# Mutating an antibody Fv against a YlmC/YmxH family sporulation protein

The target was a sporulation protein of the YlmC/YmxH family from Amphibacillus marinus.

Target sequence (residues written without a prefix): MLMITLSMLQAKEIVSIATGERMGNVIDLEIDVEKGLILEIIIANRSGLSGIFQKQGESIIPWSHIVTFGNDVILVK

Starting Fv (H: for heavy and L: for light, each chain numbered sequentially): VH: EVQLQQSGPDLVKPGASVKISCKTSGYTGTLLMIHWVKQSHGKSLEWIGGIFIEYGEGSYNQKFKDKATMTVDKSSSTGYMELRSLTSEDSAVYYCTRTDVSKSDYNYFDYWGQGTLVTVSS VL: DIQMTQTTSSLSASLGDRVTITCSASQGIDKRLNWYQQKPDGTVKLLIYYASKLYSGVPSRFSGSGSGTDYSLTISNLEPEDIATYYCQQYSPDSWTFGGGTKLEIK

Predicted structure:
Amino acid sequence: MLMITLSMLQAKEIVSIATGERMGNVIDLEIDVEKGLILEIIIANRSGLSGIFQKQGESIIPWSHIVTFGNDVILVK
Amino acid sequence: EVQLQQSGPDLVKPGASVKISCKTSGYTGTLLMIHWVKQSHGKSLEWIGGIFIEYGEGSYNQKFKDKATMTVDKSSSTGYMELRSLTSEDSAVYYCTRTDVSKSDYNYFDYWGQGTLVTVSS
Amino acid sequence: DIQMTQTTSSLSASLGDRVTITCSASQGIDKRLNWYQQKPDGTVKLLIYYASKLYSGVPSRFSGSGSGTDYSLTISNLEPEDIATYYCQQYSPDSWTFGGGTKLEIK
């Protein structure tokens, strides 16, 4: 529903609705160029994500898992 | 200064529903989750679910997804939990508690409501 | 789901004692474990978070330790106000689960 720019998307922090965990920020997208659809968002993990002391890999989150775009956060399932 | 005030005790009949409220105060951010916890027989604690007050989004313990419905009224900073199709096994004390997602990399229930006794009479 | 076991359901000790309450997880939880105190009147308070971090305002006679699957809460110099039931609780990404509680009584 919201109009969002890439800059605005990347400024928001990803938060899990299952755990309330802050997961990190968007660093990349996977796009279906034939359909013009975003398939996945790619985030750089925070230190508080799974493996809290293991330093950051990336998490891949399907676009369909986004529940809500908030002002400062994106809520995912 | 942070307070979670729950609605008073309920005596209800089997098959009915009950709705418990939890009014929060002393918080001004957007990343507060209200959680509900069931305490059976004065001992066992079980997490029922949690919901963001600002967004109305949350998740349930799978065990309770067909029993409980959580809602929020962000204008009054109040969370609600409705328990439906009540049986004697639903007789318990129900607590609300909270997590402040914006303050910490650690998850913990820092403040708790006083508890609400629900008694399902046979 | 990760199950939390507090093997000792009831514990009796004398004032001034050092008391240790244990908690075991069914799998490693990487210190994602909290301790709560429930007074007889039902009041619940956070004591320890992330296995060993003392919550603000909690007396320093409370301490936590552990890693992997095995955790403990220690109360040094037991006081009358410490009569309560103590719960561990884990918060791994899958679930929020509590131990069965350990009731502490003063002789």
């Amino acid at each position: 529903m919201l109009m969002i720019t890439l800059s605005m998307l990347q400024a928001k922090e990803i938060v899990s609705i299952a755990t309330g965990e802050r997961m990190g920020n968007v660093i990349d997208l996977e796009i279906d160029v034939e359909k013009g659809l975003i398939l996945e968002i790619i985030i750089a993990n925070r230190s508080g994500l799974s493996g809290i002391f293991q330093k950051q890999g990336e998490s891949i989150i399907p676009w369909s898992h986004i529940v809500t775009f908030g002002n400062d956060v994106i809520l995912v399932k | 200064e942070v307070q979670l005030q729950q609605s008073g005790p309920d005596l209800v009949k089997p098959g009915a529903s009950v709705k418990i409220s939890c009014k929060t105060s002393g918080y001004t951010g957007t990343l507060l989750m209200i959680h509900w916890v069931k305490q059976s027989h004065g001992k066992s604690l079980e997490w029922i679910g949690g919901i963001f007050i600002e967004y109305g989004e949350g998740s349930y313990n799978q065990k309770f997804k067909d029993k409980a419905t959580m809602t929020v009224d962000k204008s009054s900073s109040t969370g609600y939990m409705e328990l439906r199709s009540l049986t004697s096994e639903d007789s318990a004390v129900y607590y609300c508690t909270r997590t402040d997602v914006s303050k910490s990399d650690y998850n913990y229930f820092d403040y708790w409501g006083q508890g609400t006794l629900v008694t399902v009479s046979s | 789901d990760i199950q939390m076991t507090q093997t000792t359901s009831s514990l009796s000790a004398s004032l001034g004692d050092r008391v240790t309450i244990t908690c075991s997880a069914s799998q490693g939880i990487d210190k994602r474990l909290n301790w709560y105190q429930q007074k007889p009147d039902g009041t619940v308070k956070l004591l320890i978070y992330y296995a060993s971090k003392l919550y603000s305002g909690v007396p320093s006679r409370f301490s936590g330790s552990g890693s992997g699957t095995d955790y403990s809460l220690t109360i040094s110099n037991l006081e009358p106000e410490d009569i309560a039931t103590y719960y561990c609780q884990q918060y791994s990404p899958d679930s929020w689960t509590f131990g069965g509680g350990t009731k502490l009584e003063i002789k």

Every structure and binding outcome here came from prediction, not measurement.

## Mutant 1: H:L31F, H:Y55R, L:Y50M

Following H:L31F, H:Y55R and L:Y50M, the target was predicted to be bound far worse than by the starting design. H:L31 had rested on target V73 and H:Y55 on T68, G70, V73 and L75, while L:Y50 had no stable partner. The mutant could not be placed reliably and was dropped. Arginine may have suited that largely nonpolar patch poorly.

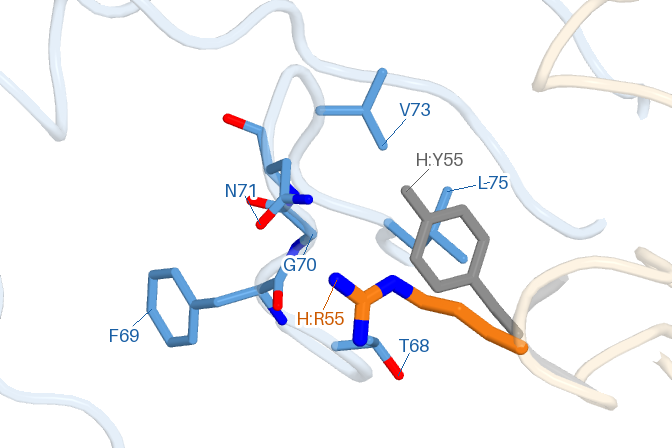
H:Y55R overlaid on the earlier pose near target T68, G70, V73 and L75, with the old side chain gray, the new one orange and target residues blue. Throughout, dashed lines are the polar contacts of just the one model drawn; a bond that most other predictions lack is treated as absent in the text.

## Mutant 2: H:L31R, H:D105S

The predicted outcome of H:L31R and H:D105S for target engagement was essentially no change. H:R31 kept the V73 contact and formed salt bridges with target E13 and D72, but lay near the like-charged R22. H:S105 gave up the aspartate's salt bridges to R22 and R46. Gains and losses may have cancelled, and neither change was kept.

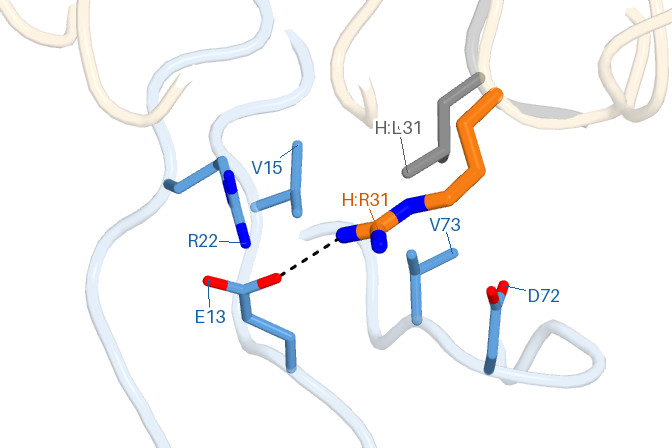
H:L31R with target E13, R22, D72 and V73.

## Mutant 3: H:L31Y, H:E57M, H:G58V

For predicted binding, H:L31Y, H:E57M and H:G58V were very harmful. H:L31 had touched target V73, H:G58 had grazed I17, and H:E57 had lain against V67 and L75 while hydrogen bonding to T68. Methionine would be a poor partner for that bond, but no dependable pose emerged to confirm a cause. The starting design stayed.

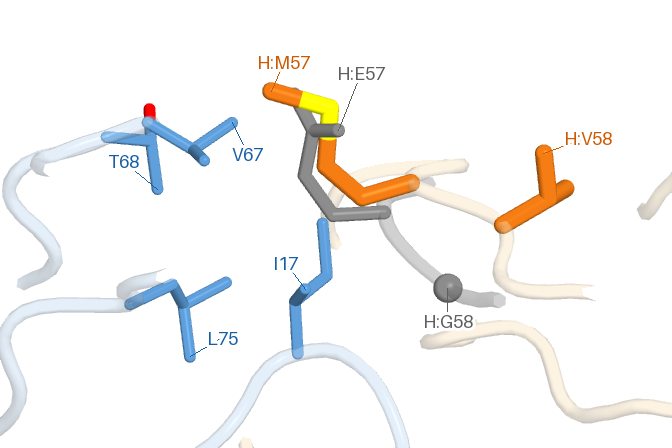
H:E57M and H:G58V with target I17, V67, T68 and L75.

## Mutant 4: H:Y55W, H:V101Y

The H:Y55W, H:V101Y mutant received a computed verdict of severely impaired binder. H:V101 had fitted against target V15, G20 and R22, and H:Y55 against the patch around V73. Both replacements were bulkier and might have crowded these sites, although the mutant's placement was too uncertain to tell. It was discarded.

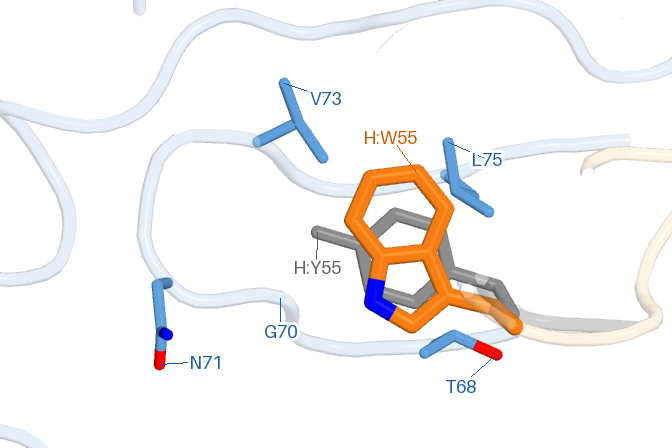
H:Y55W overlaid on the earlier pose near target T68, G70, V73 and L75.

## Mutant 5: H:G58S, H:D105P

The H:G58S, H:D105P mutant, set against the starting design, was predicted to be a roughly equivalent binder. H:S58 grazed target I17 as glycine had. H:P105 lost the salt bridges to R22 and R46, while H:F52 gained contact with I17 and H:Y106 with S50. The charge at H:105 again appeared dispensable. Neither change was adopted.

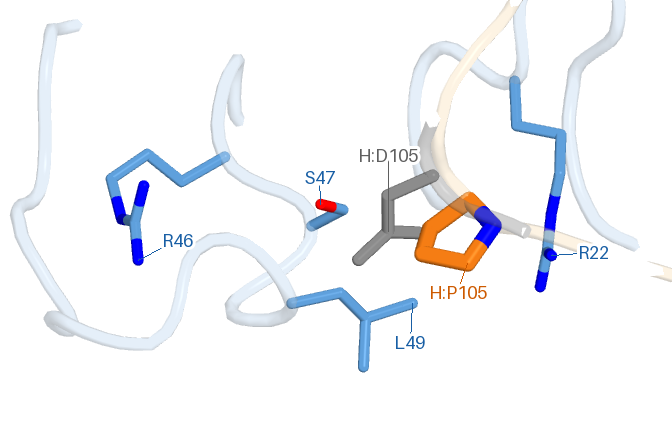
H:D105P with target R22, R46, S47 and L49.

## Mutant 6: H:L31I, H:F52N, L:D30S

Following H:L31I, H:F52N and L:D30S, the target was expected to be bound much more weakly. The original residues had leaned on target V73, L75 and F53, respectively, and the mutant found no convincing position. Putting a small amide in place of the ring beside the hydrophobic L75 was one plausible cost. The starting design remained.

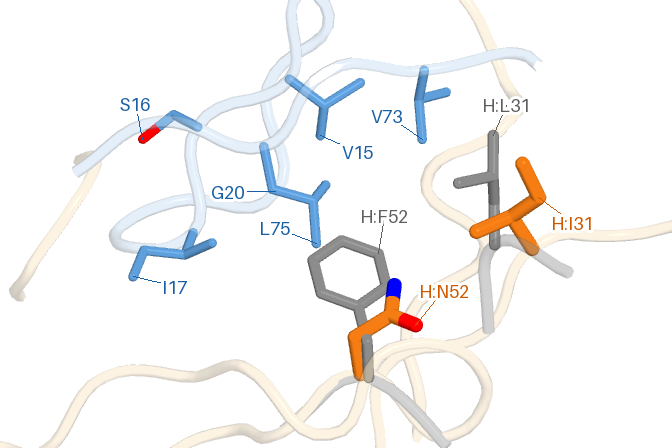
H:F52N and H:L31I overlaid on the earlier pose near target V15, I17, V73 and L75.

## Mutant 7: H:G58N, L:D30N

The modelled effect of H:G58N and L:D30N on engagement was negligible. H:N58 still only brushed target I17. L:N30 exchanged the aspartate's contact with F53 for one with G48, and hydrogen bonded to the backbone of G48 and S50. This looked like an even trade, and it was not carried forward.

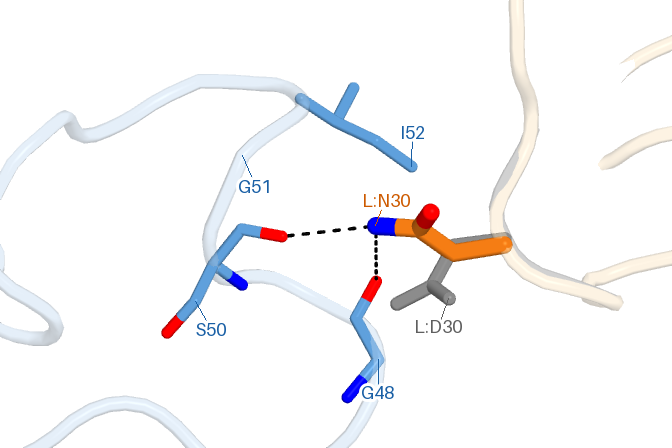
L:D30N with target G48, S50, G51 and I52, the old binder overlaid on the new pose.

## Mutant 8: H:G58S, H:T99V

For predicted binding, H:G58S with H:T99V was beneficial. H:S58 remained at the edge of target I17, and H:V99 just reached T19, where threonine had made no lasting contact. Elsewhere, H:H35 settled against T19, H:W47 against A18 and H:F52 against I17, suggesting an indirect gain from better seating of that target loop. This became the best design so far.

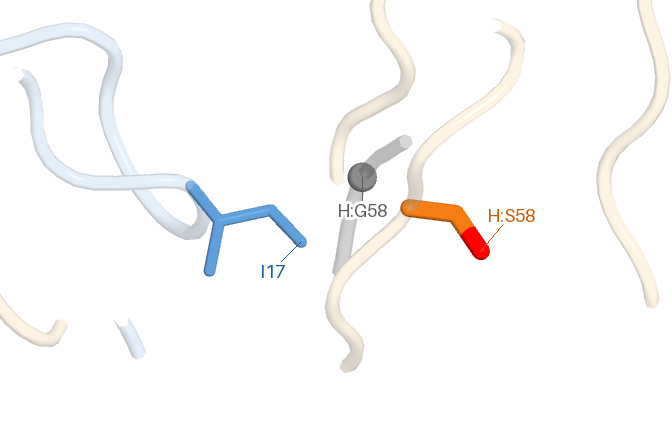
H:G58S with target I17.

## Mutant 9: H:E57M, H:N107L, L:P93T

The H:E57M, H:N107L, L:P93T mutant, set against the best design so far, was a weaker binder in prediction. H:E57 had hydrogen bonded to target T68, H:N107 to the T19 backbone, and the L:P93 backbone to S16 and T19. Disturbing these bonds could explain the loss, but the new pose was unreliable. The changes were dropped.

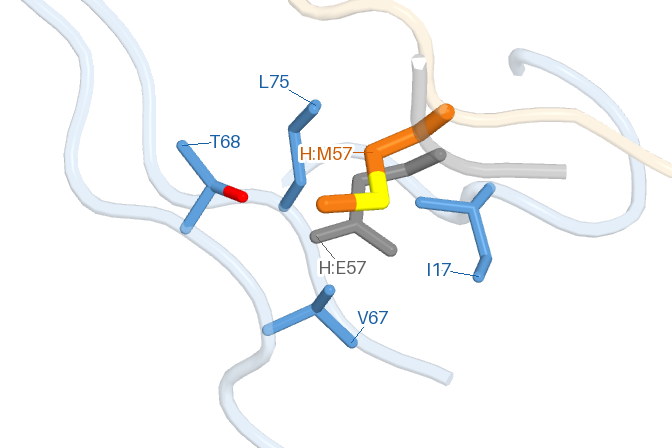
H:E57M with target I17, V67, T68 and L75.

## Mutant 10: H:L32I, H:N107A, L:D94Y

The computed outcome of H:L32I, H:N107A and L:D94Y for engagement was a large improvement. H:A107 lost the asparagine's hydrogen bond but sat against target T19 and E21. H:I32, like leucine before it, had no steady partner, and L:Y94 only skimmed A18, much as aspartate had.

The backbones of H:V101 and H:S102 now hydrogen bonded to target R22 in place of H:S104, while the H:H35 and H:W47 contacts lapsed. The small alanine may have let CDR-H3 settle more favorably, though its effect was not isolated. All three changes were carried forward.

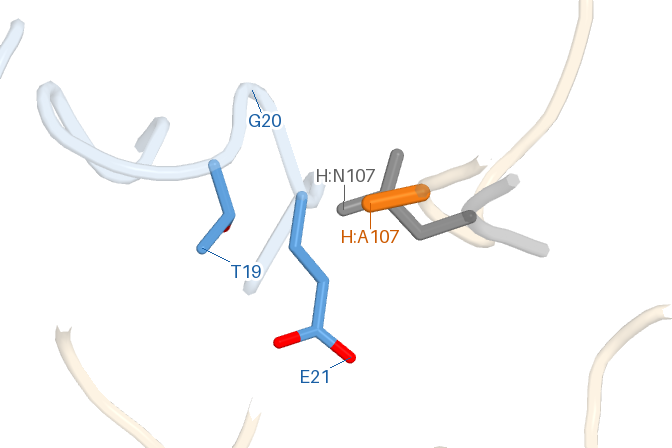
H:N107A with target T19, G20 and E21.

## Mutant 11: H:M33Y, H:Y106F, L:Y50F

For modelled binding, H:M33Y, H:Y106F and L:Y50F were very damaging. Where methionine had only brushed the target, H:Y33 pressed on I17, T19 and G20 and hydrogen bonded to the I17 backbone. H:F106 grazed S47 and G48, and L:F50 met G48. However, H:E57 lost I17 and H:S59 lost A18, so the new ring at H:33 may have displaced the loop. The mutant was rejected.

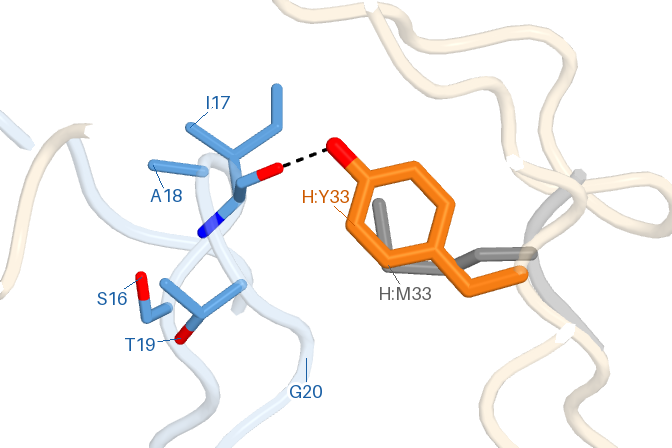
H:M33Y with target S16 through G20.

## Mutant 12: H:F52W, H:Y55L, H:S104D

For the H:F52W, H:Y55L, H:S104D mutant, the predicted verdict was a comparable binder. H:W52 kept target I17 and L75, adding V15, G20 and a hydrogen bond to the I17 backbone. H:L55 held L75 but released G70 and V73, and H:104 stayed marginal to R22. The larger ring perhaps offset its smaller neighbor. None of the changes was kept.

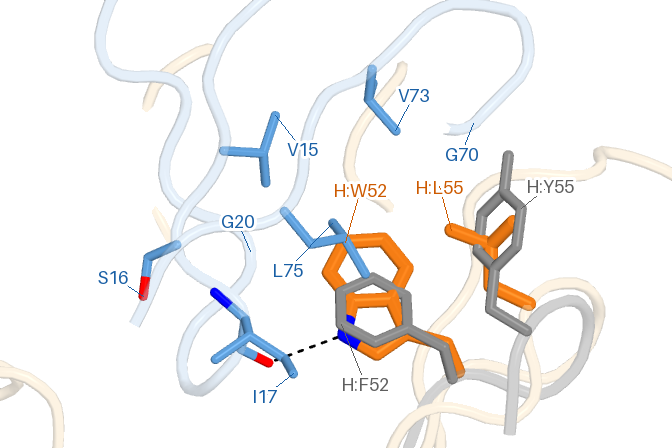
H:F52W and H:Y55L with target V15, I17, G20, G70, V73 and L75.

## Mutant 13: H:Y55W, L:D30S, L:Y91I

Following H:Y55W, L:D30S and L:Y91I, the target was predicted to be bound worse than by the best design so far. H:W55 covered the tyrosine's patch plus target T68, L:S30 lost a faint contact with S50, and L:I91 kept T19 but lost E21. Packing of H:E57 and H:S59 on I17 also disappeared. Thinner coverage of this loop may have outweighed new hydrogen bonds to its backbone, and the mutant was set aside.

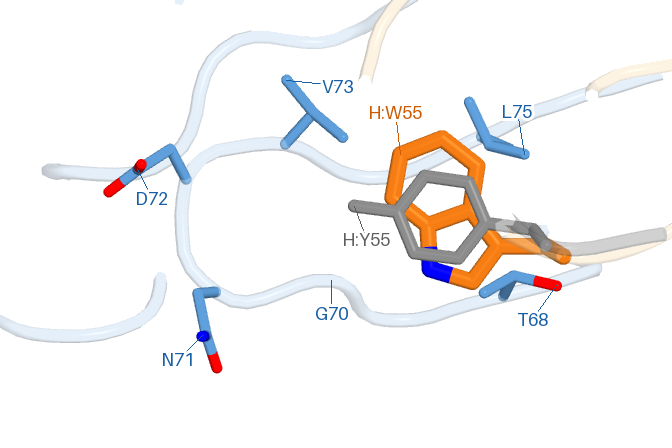
H:Y55W with target T68, G70, V73 and L75.

## Mutant 14: H:A107L, L:Y91N

The expected outcome of H:A107L and L:Y91N for engagement was a large loss. Both original residues had lain against target T19 and E21. H:L107 shifted to G20 and E21, L:N91 made no consistent contact, and the backbone hydrogen bond between H:D105 and R22 vanished. This site seemed to prefer a small residue paired with an aromatic ring, and both originals were retained.

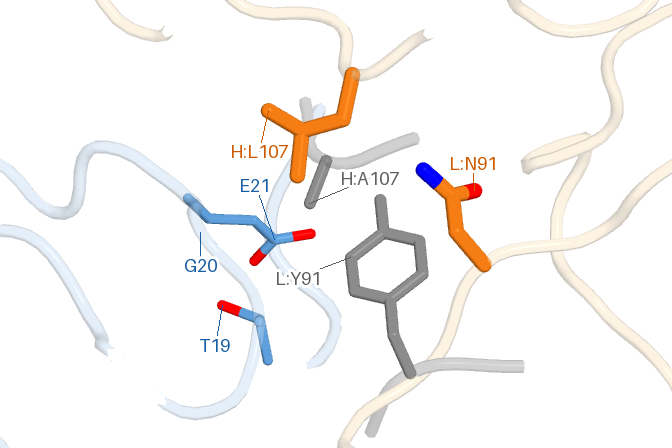
H:A107L and L:Y91N with target T19, G20 and E21.

## Mutant 15: H:E57D, H:D105T, L:W96V

For computed binding, H:E57D, H:D105T and L:W96V were beneficial. The shorter H:D57 let go of target V67 but preserved the T68 hydrogen bond and contact with I17 and L75. H:T105 kept its backbone bond to R22 and lay against R22 and R46, shedding both the salt bridges and a like-charge approach to E13. L:V96 lost the tryptophan's bond to the A18 backbone and scarcely reached T19. Relief of repulsion may have helped, but no change was tested alone. This became the best design so far.

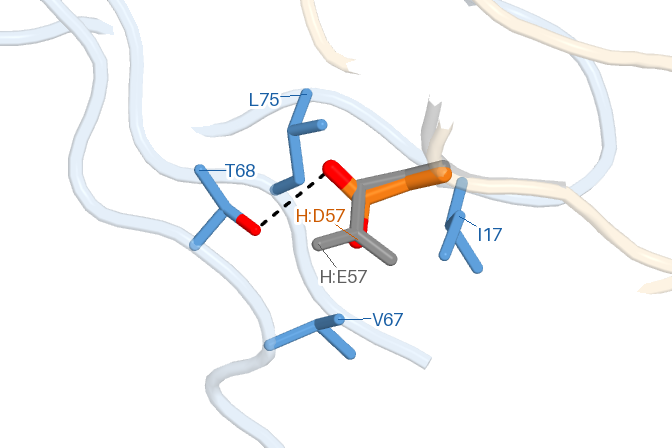
H:E57D with target I17, V67, T68 and L75.

## Mutant 16: H:D57I, H:V99L, L:Y94V

The predicted verdict on the H:D57I, H:V99L, L:Y94V mutant was an impaired binder. H:I57 touched target I17, V67 and T68 but lacked the T68 hydrogen bond. H:L99 reached G20, L:V94 lost the tyrosine's contact with K77, and H:Y55 lost its hold on T68 and the N71 backbone. As with methionine, a nonpolar H:57 was a plausible liability. The changes were discarded.

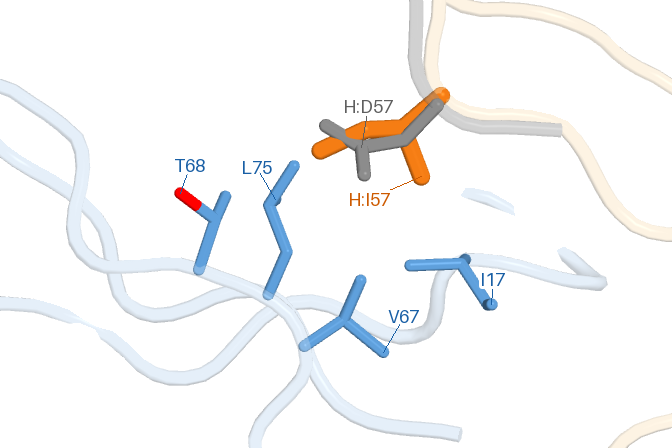
H:D57I with target I17, V67, T68 and L75.

## Mutant 17: H:S58W, H:V101Y, L:Y91H

The H:S58W, H:V101Y, L:Y91H mutant, set against the best design so far, was modelled as a far weaker binder. H:W58 still only grazed target I17. H:Y101 lost the valine's close fit to V15, G20 and R22, and the backbone bonds from H:101 and H:S102 to R22 disappeared. L:H91 loosened from T19 and E21. New contacts with G48 and L49 apparently could not compensate, and the mutant was dropped.

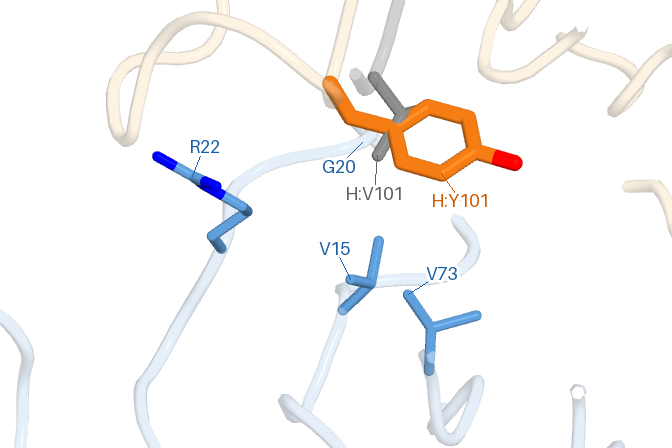
H:V101Y with target V15, G20, R22 and V73.

## Final design and the target's preferences

Mutant 15 was the best overall, with a confidently modelled interface and far better predicted binding than the start. It carried H:L32I, H:E57D, H:G58S, H:T99V, H:D105T, H:N107A, L:D94Y and L:W96V.

Final sequence: VH: EVQLQQSGPDLVKPGASVKISCKTSGYTGTLIMIHWVKQSHGKSLEWIGGIFIEYGDSSYNQKFKDKATMTVDKSSSTGYMELRSLTSEDSAVYYCTRVDVSKSTYAYFDYWGQGTLVTVSS VL: DIQMTQTTSSLSASLGDRVTITCSASQGIDKRLNWYQQKPDGTVKLLIYYASKLYSGVPSRFSGSGSGTDYSLTISNLEPEDIATYYCQQYSPYSVTFGGGTKLEIK

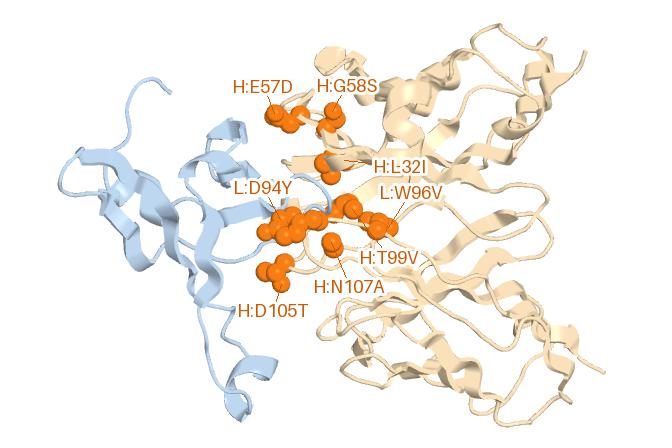
The whole final complex, with the target pale blue, the binder pale orange and side chains that differ from the start as orange spheres.

Because changes came in groups, the preferences at single positions remained inferences. The predictions favored aromatic residues at H:52 and H:55 over the target's hydrophobic V15, I17, V73 and L75, with a carboxylate at H:57 accepting a hydrogen bond from T68. Along the target loop from I17 to R22, they favored compact side chains at H:S59, H:V101 and H:A107, the ring of L:Y91, and a salt bridge from L:R32 to E21. Target R22 was held by the CDR-H3 backbone, and a neutral threonine sufficed at H:105.

The predictions disfavored mutants with a nonpolar H:57, added bulk at H:33, H:101 or H:107, asparagine at H:52, arginine or tryptophan at H:55, or any tested replacement of L:Y91. Extra contacts around target G48 to S50 never accompanied a predicted gain, so a close fit to the I17 to R22 loop and its neighboring hydrophobic patch appeared to matter more.